The target is a phage protein, and the binder set against it is a helical minibinder of 70 residues. The site is a patch of strands and adjoining loops, where nonpolar and aromatic side chains lie among charged ones. All structures and outcomes here are computed, so even a plausible effect on binding is a prediction and not a measurement.

Target sequence: MAHKVEPLITPDEVQEILAEPKETAKPIVWVHKPLTAGSEGPLWMEFSCPCKVKGELREDVIFRTLYRGARTLVQGQAAIMIGEAFSASLFVGPHRVYGADTDDSFHSSLAGQGLPYYRQVLQDRSHQHVWVAEGEGYAEPVTPALTSIGVLMDHFLSRANLTLAGGFAHPLKGRQIELIL

Starting binder: GKRMLERFLKRYFKEKGYEGVDFSKFSLEDLSYVYFEAFRVYLKEMPLTEEEKIQGVKDIEEIIMEVKNQ

Computed backbone of the complex, before any changes:
């Protein structure tokens, strides 16, 4: 029987990790994710790297950020507007210990018994995913809304006590030059 | 997965007068956003229990998460 990781980190351990000063191991370099086979949808852009925690590289502490531009789906008389989407997340091993997103995805929280958004359909575009007693699976709105990737990044970095090596760079900066060349 | 979502959306759009939409040309991710749009517009009129709504949203949410985690 293949034995997958069954790590249980406590809410206290998550809070300790979130509170420790961290920095990304390298500057943000945005790349396009590979297209899914048969997909004609917009490409996600991403950056992911490990963090240094109190100066020491931790391969299991991963910063990840994602971006996708706005688009409209048109088929016959149907037109669906899909807004710009962006997110930032901190992982410890396989566990997302904190994340923030702005996107058009709805969420249902199956974790977080006793909290306001437990077993609610969350439709707010800006939300955060916080670790609760059951672990992952609880999302709540962020107020005020995180209306740009820069605003979302500032919010996330503060909550994760994380510094970006080399600062923040917008995913679309310089991309028009590459297309021309 | 994708075929079940296509059948649900085809039925929904037929009821809304959008016959002829070819959902096979959409990615699974794009179909997921079409589902959320249908959910937003039709929420009060869906013949689903609250539990079915919660689980349905969770299932589609997981599709999107898998795409993002590739």
């Amino acid at each position: 029987m293949a034995h997958k990781v069954e790590p249980l980190i406590t809410p206290d351990e998550v809070q300790e990790i979130l509170a420790e000063p961290k920095e990304t191991a390298k500057p943000i370099v945005w790349v396009h994710k590979p297209l899914t086979a048969g997909s004609e949808g917009p490409l996600w852009m991403e950056f992911s790297c490990p963090c240094k925690v109190k100066g020491e590289l931790r391969e299991d502490v991963i910063f990840r950020t994602l971006y996708r531009g706005a688009r409209t789906l048109v088929q016959g008389q149907a037109a669906i507007m899909i807004g710009e989407a962006f997110s930032a997340s901190l992982f410890v091993g396989p566990h997302r210990v904190y994340g923030a997103d702005t996107d058009d995805s709805f969420h249902s929280s199956l974790a977080g018994q006793g909290l306001p958004y437990y077993r609610q359909v969350l439709q707010d575009r800006s939300h955060q995913h916080v670790w609760v007693a059951e672990g992952e699976g609880y999302a709540e709105p962020v107020t005020p809304a995180l209306t740009s990737i820069g605003v979302l990044m500032d919010h996330f970095l503060s909550r994760a006590n994380l510094t970006l090596a080399g600062g923040f760079a917008h995913p679309l900066k310089g991309r028009q030059i590459e297309l021309i060349l | 997965g994708k075929r079940m979502l296509e059948r649900f959306l085809k039925r929904y759009f037929k009821e809304k007068g959008y016959e002829g939409v070819d959902f096979s040309k959409f990615s699974l991710e794009d179909l997921s956003y079409v589902y959320f749009e249908a959910f937003r517009v039709y929420l009060k009129e869906m013949p689903l229990t609250e539990e079915e709504k919660i689980q349905g949203v969770k299932d589609i949410e997981e599709i999107i998460m898998e795409v993002k985690n590739q």

At the start, the binder's second helix lies across the target's Ile80, Ile82 and Phe106, with salt bridges to Arg68 and Arg71. Its third helix reaches the target loops around Ser108 and Val121.

The first trial changes the binder's Phe36 to Lys, in the second helix, and the modelled interaction becomes much stronger. The phenylalanine rested against the target's Ser105 and Phe106; the lysine keeps Phe106, and its positive charge may suit the nearby Asp104. The whole binder also shifts, bringing its Tyr18 and Val21 onto the target's Ile80 while giving up a hydrogen bond to Ser108, so the gain need not be local. Lys36 is carried forward.

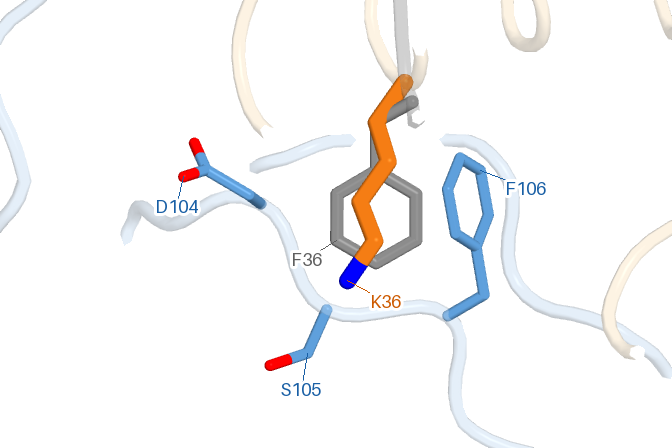
Phe36 to Lys beside the target's Asp104, Ser105 and Phe106, with the old side chain gray, the new one orange and target residues blue. These views use one predicted model apiece and draw its polar contacts as dashes; the text goes by what most predictions agree on, which may be fewer bonds.

Next come Met4 to Glu and Tyr18 to Leu, which leave the modelled interaction far weaker than in the best design so far. Position 4, in the first helix, has no lasting contact with the target in either form. The shorter leucine at loop position 18 loses the tyrosine's hold on the target's Ile80, as does the binder's Val21. The trial cannot apportion the loss between the mutations.

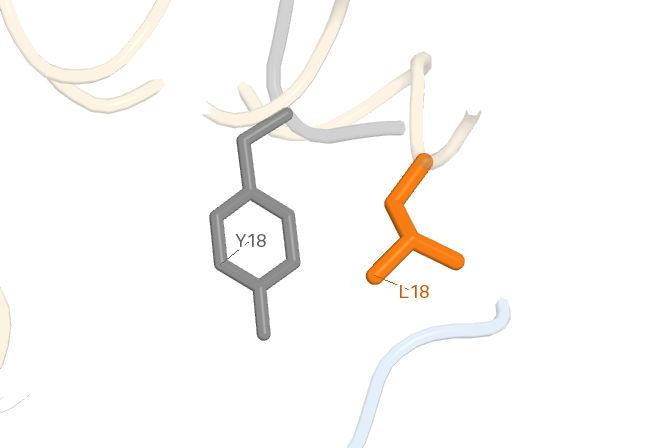
Tyr18 to Leu, with the old binder laid onto the new pose and no target residue near enough to draw.

With Glu29 to Met and Val57 to Ile, the modelled interaction weakens sharply, and the binder can no longer be placed reliably. Glu29, in the second helix, sat against the target's Pro42 and Trp44, accepted a hydrogen bond from Trp44 and formed a salt bridge with Arg68. Methionine cannot reproduce that polar arrangement. Val57, in the third helix, touched the target's Phe106 and Val121, and extra bulk there may also contribute.

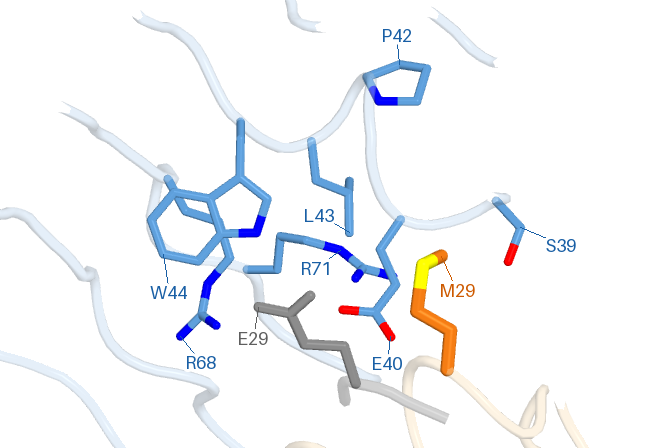
Glu29 to Met near the target's Pro42, Trp44 and Arg68.

Glu29 to Asp, made alone, also gives a much weaker modelled interaction. The charge is preserved, yet the aspartate retains only the contact with the target's Pro42. One methylene shorter, it apparently cannot bring its carboxylate to Trp44 and Arg68, which suggests that reach matters as well as charge.

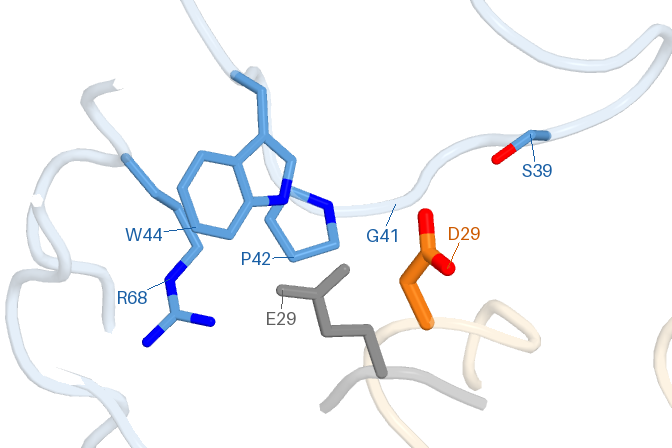
Glu29 to Asp with the target's Pro42, Trp44 and Arg68.

The following trial pairs Ser27 to Lys with Arg40 to Trp. The modelled interaction falls off steeply, leaving no dependable pose to inspect. Ser27, in a loop, only grazed the target's Glu40. Arg40, in the second helix, donated hydrogen bonds to the backbone of the target's Asp104 and Gln123 and lay against Phe106, despite the like charge of Arg125 close by. A rigid indole is unlikely to replace that network, though the lysine may share responsibility.

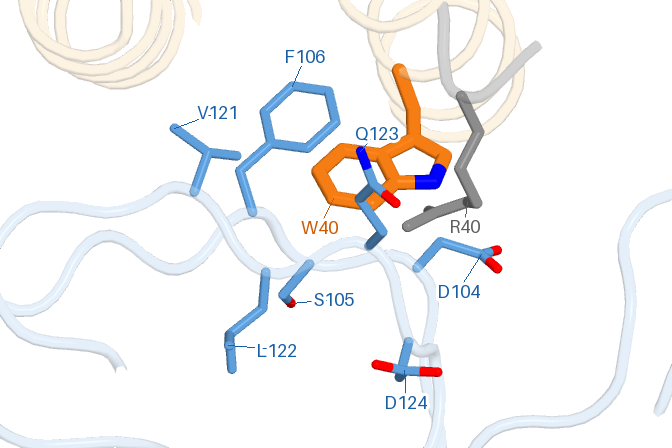
Arg40 to Trp among the target's Asp104, Phe106 and Gln123.

Glu29 to Val together with Ile54 to Asp makes the modelled interaction far weaker. The valine meets the target's Glu40 in place of Pro42, Trp44 and Arg68. In the third helix, the aspartate scarcely reaches the target's Val121, against which the isoleucine fitted. A polar anchor and a nonpolar contact disappear together, and either could be costly.

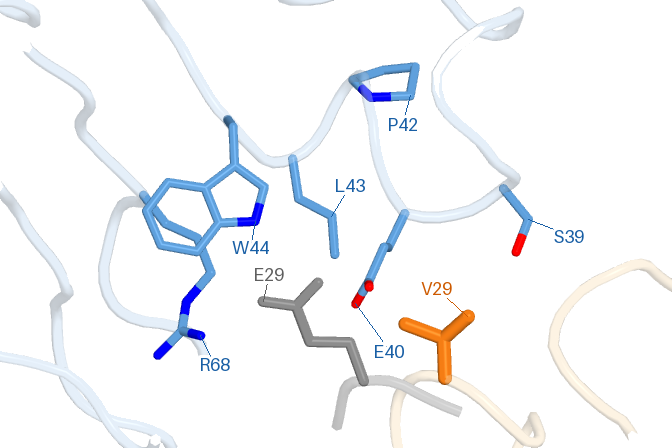
Glu29 to Val beside the target's Glu40, Pro42, Trp44 and Arg68.

When Glu29 to Lys is combined with Lys68 to Gln, the modelled interaction is again much weaker, and the binder's placement is uncertain. The first mutation puts a positive charge where the target presents Arg68, which would be expected to repel it. The second removes the charge with which the binder's own residue 68, in the third helix, paired with the target's Glu40.

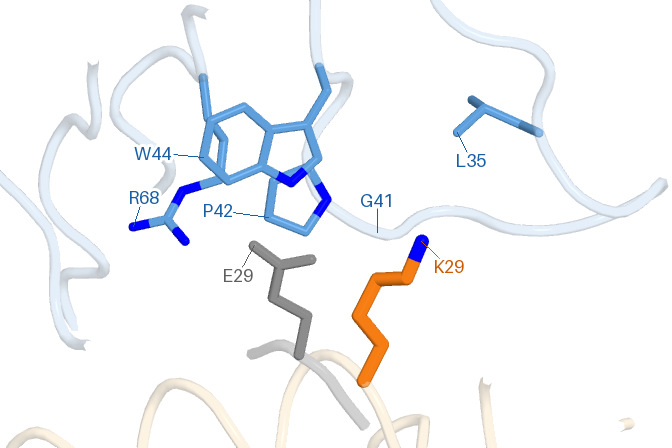
Glu29 to Lys near the target's Pro42, Trp44 and Arg68.

Tyr18 to Leu returns, now with Phe26 to Leu, and the modelled interaction gets stronger. Both loop aromatics lay against the target's Ile80, and Phe26 also against Leu73. The leucines only brush this nonpolar patch, so the contacts do not explain the gain. Since Leu18 also appeared in a much weaker design, its effect may depend on the accompanying mutation, or Met4 to Glu may have caused that loss. Both leucines join Lys36 in the best design so far.

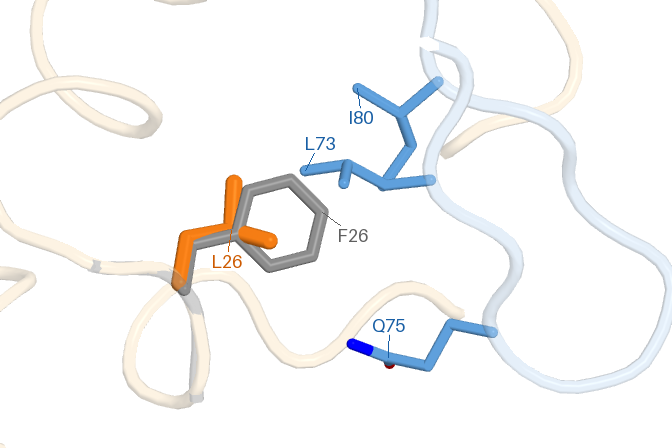
Phe26 to Leu against the target's Leu73, Gln75 and Ile80.

Ser27 to Val leaves the modelled interaction essentially unchanged. The serine skimmed the target's loop from Glu40 to Pro42, and the valine settles more closely on Glu40 and Gly41. The added contact seems worth little at this edge of the site, and the serine stays.

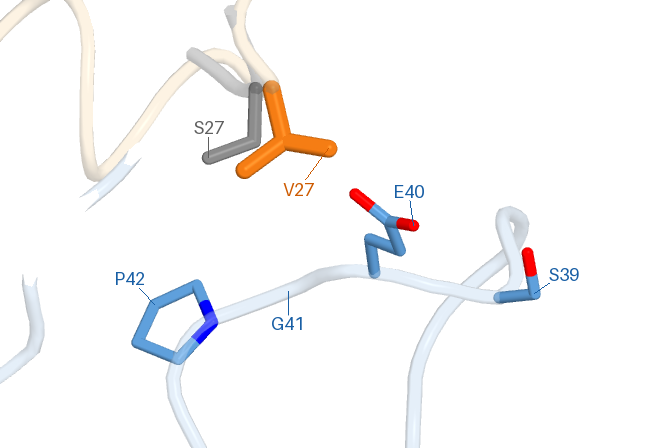
Ser27 to Val along the target's Glu40, Gly41 and Pro42.

Changing Glu29 to Tyr weakens the modelled interaction. Although tyrosine can form hydrogen bonds, it finds no persistent partner here, and the glutamate's contacts with the target's Pro42, Trp44 and Arg68 all go. A bulky neutral ring appears to be a poor substitute for the carboxylate.

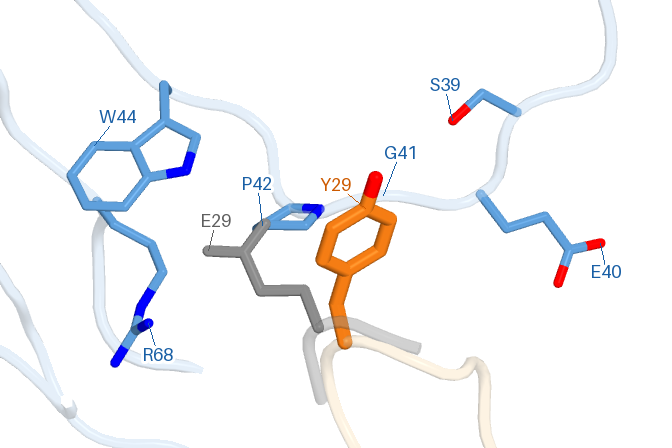
Glu29 to Tyr near the target's Pro42, Trp44 and Arg68.

Val34 to Ala, in the second helix, produces a far weaker modelled interaction. The valine touched the target's Ile80 and Ile82 only lightly, and the alanine has no regular contact. Elsewhere, the binder's Asp30 leaves the target's Ile82, and its Tyr33 loses a hydrogen bond to the backbone of Gly83. So large a cost suggests that the valine helps seat the helix and its neighbors.

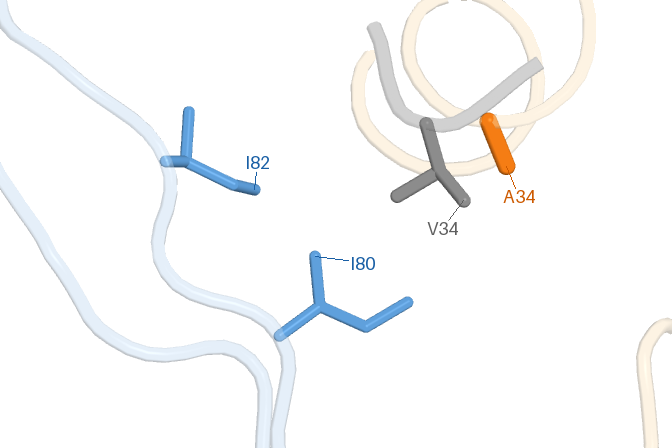
Val34 to Ala opposite the target's Ile80 and Ile82.

With Glu50 to Met, in the third helix, the modelled interaction gets weaker. Methionine still lies against the target's Gln120 but loses the glutamate's hydrogen bond to the backbone of Val121. The binder's Ile54 also parts from Val121, so that bond may help hold the helix against the loop.

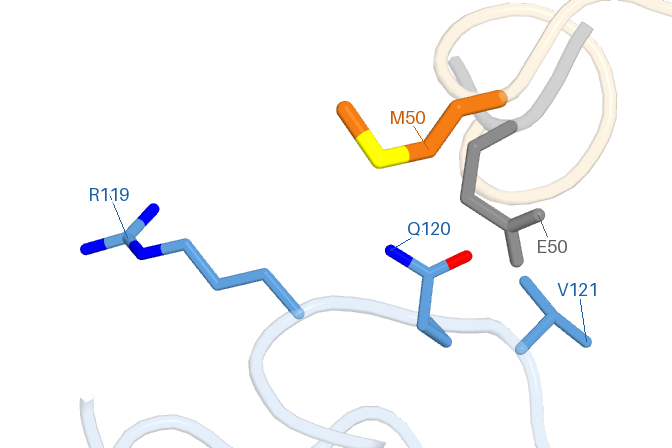
Glu50 to Met beside the target's Arg119, Gln120 and Val121.

A weaker modelled interaction follows Tyr33 to Leu, in the second helix. Leucine keeps contact with the target's Ile82 and Asp104 and adds Arg68, but cannot make the tyrosine's hydrogen bond to the backbone of Gly83. The binder's Glu29 also loses its salt bridge, suggesting that these neighboring anchors support each other.

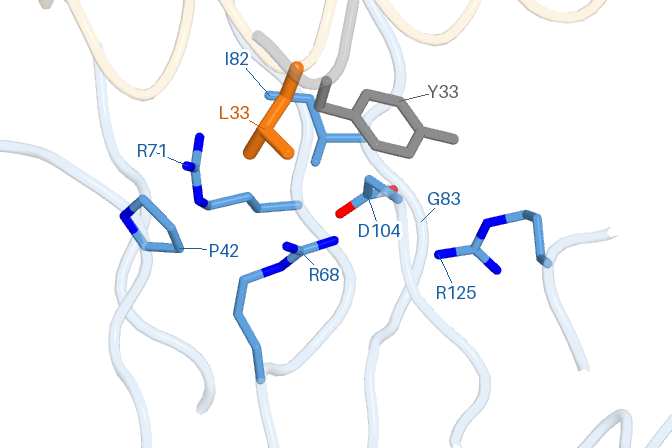
Tyr33 to Leu among the target's Arg68, Ile82, Gly83 and Asp104.

Gly20 to Asn and Ser27 to Ala together make no appreciable difference to the modelled interaction. Both loop positions remain marginal, the first near the target's Gln75 and the second near Glu40 and Gly41. Neither mutation is kept.

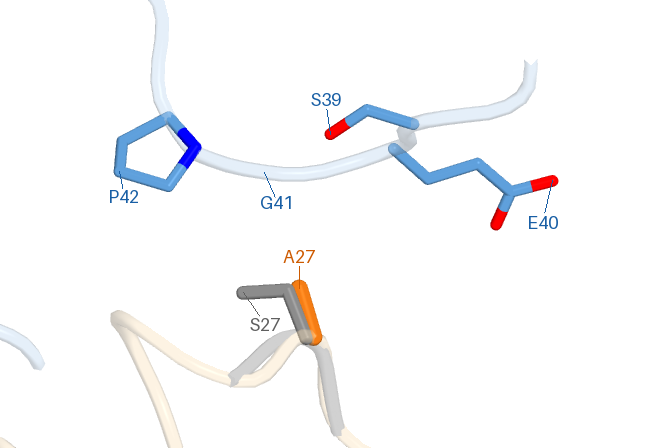
Ser27 to Ala by the target's Glu40, Gly41 and Pro42.

Under Glu29 to Phe and Lys36 to Asn, the modelled interaction weakens. The phenyl ring lies against the target's Pro42 and Arg68 but offers neither the salt bridge nor the hydrogen bond to Trp44. The shorter, neutral asparagine keeps the target's Phe106 and loses the lysine's contact with Asp104. Both changes remove a charge that faced an opposite one, and their effects cannot be separated.

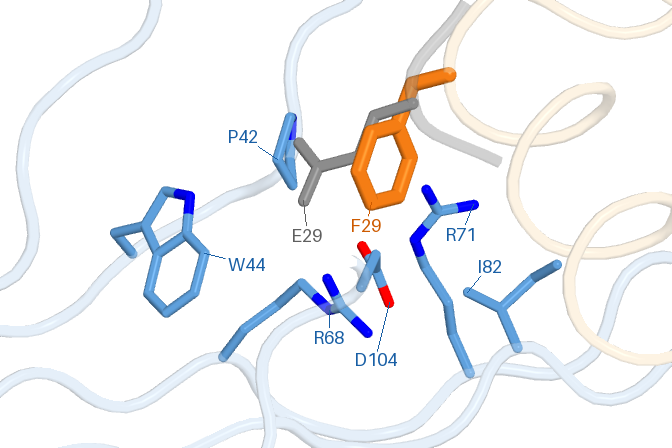
Glu29 to Phe with the target's Pro42, Trp44 and Arg68.

Glu37 to Pro makes the modelled interaction weaker. The salt bridge to the target's Arg125 gives way to simple contact with Asp104. Proline also lacks the amide hydrogen that a helix relies on, and a disturbed second helix could explain why the binder's Glu29 loses both Trp44 and Arg68.

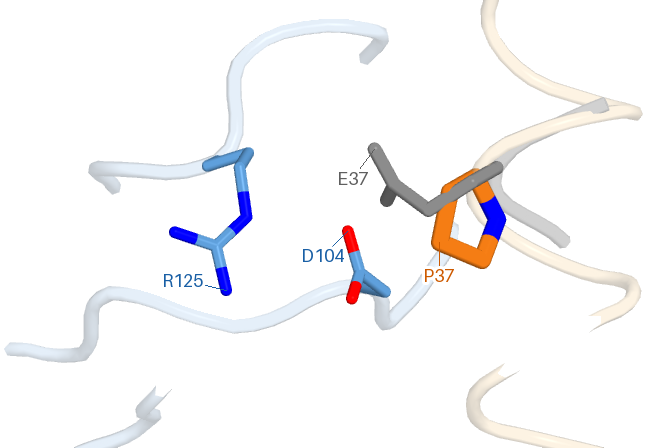
Glu37 to Pro near the target's Asp104 and Arg125.

The best design overall carries Phe36 to Lys, Tyr18 to Leu and Phe26 to Leu. Its modelled interaction is much stronger than that of the starting binder, and its interface is predicted with confidence.

Final binder: GKRMLERFLKRYFKEKGLEGVDFSKLSLEDLSYVYKEAFRVYLKEMPLTEEEKIQGVKDIEEIIMEVKNQ

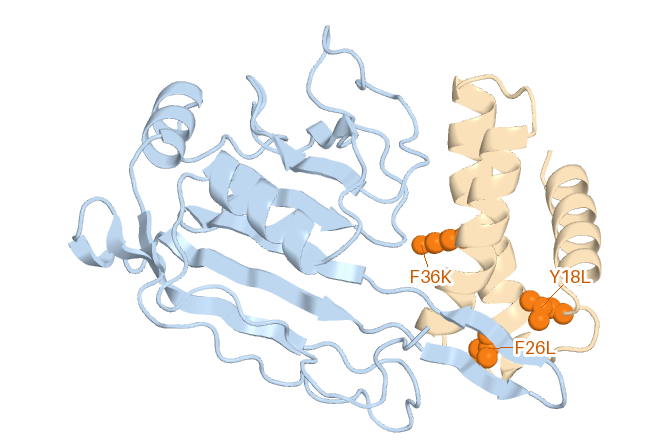
The whole final complex, with the target pale blue, the binder pale orange and the side chains that differ from the start as orange spheres.

For this target, the predictions favor a second helix that sets well-matched polar groups around nonpolar contacts. Binder position 29 calls for glutamate, with the charge and length to reach the target's Trp44 and Arg68; every design that replaces it fares worse. Tyr33 suits the backbone of the target's Gly83, Val34 the Ile80 and Ile82 patch, and Glu37 the charge of Arg125. Lysine is preferred to phenylalanine at position 36, beside the target's Asp104 and Phe106. The binder's Asp30 pairs with Arg71 and its Arg40 bonds to the target backbone, though neither is tested alone.

On the third helix, the predictions favor Glu50 as a hydrogen-bond acceptor, while the nonpolar Ile54 and Val57 cover the target's Val121. In the binder's loop, leucines at 18 and 26 are favored as a pair, and position 27 tolerates small neutral side chains. The changes to avoid are those that shorten, neutralize or reverse Glu29, trim Val34, remove the hydrogen bonds of Tyr33 or Glu50, or put proline at position 37.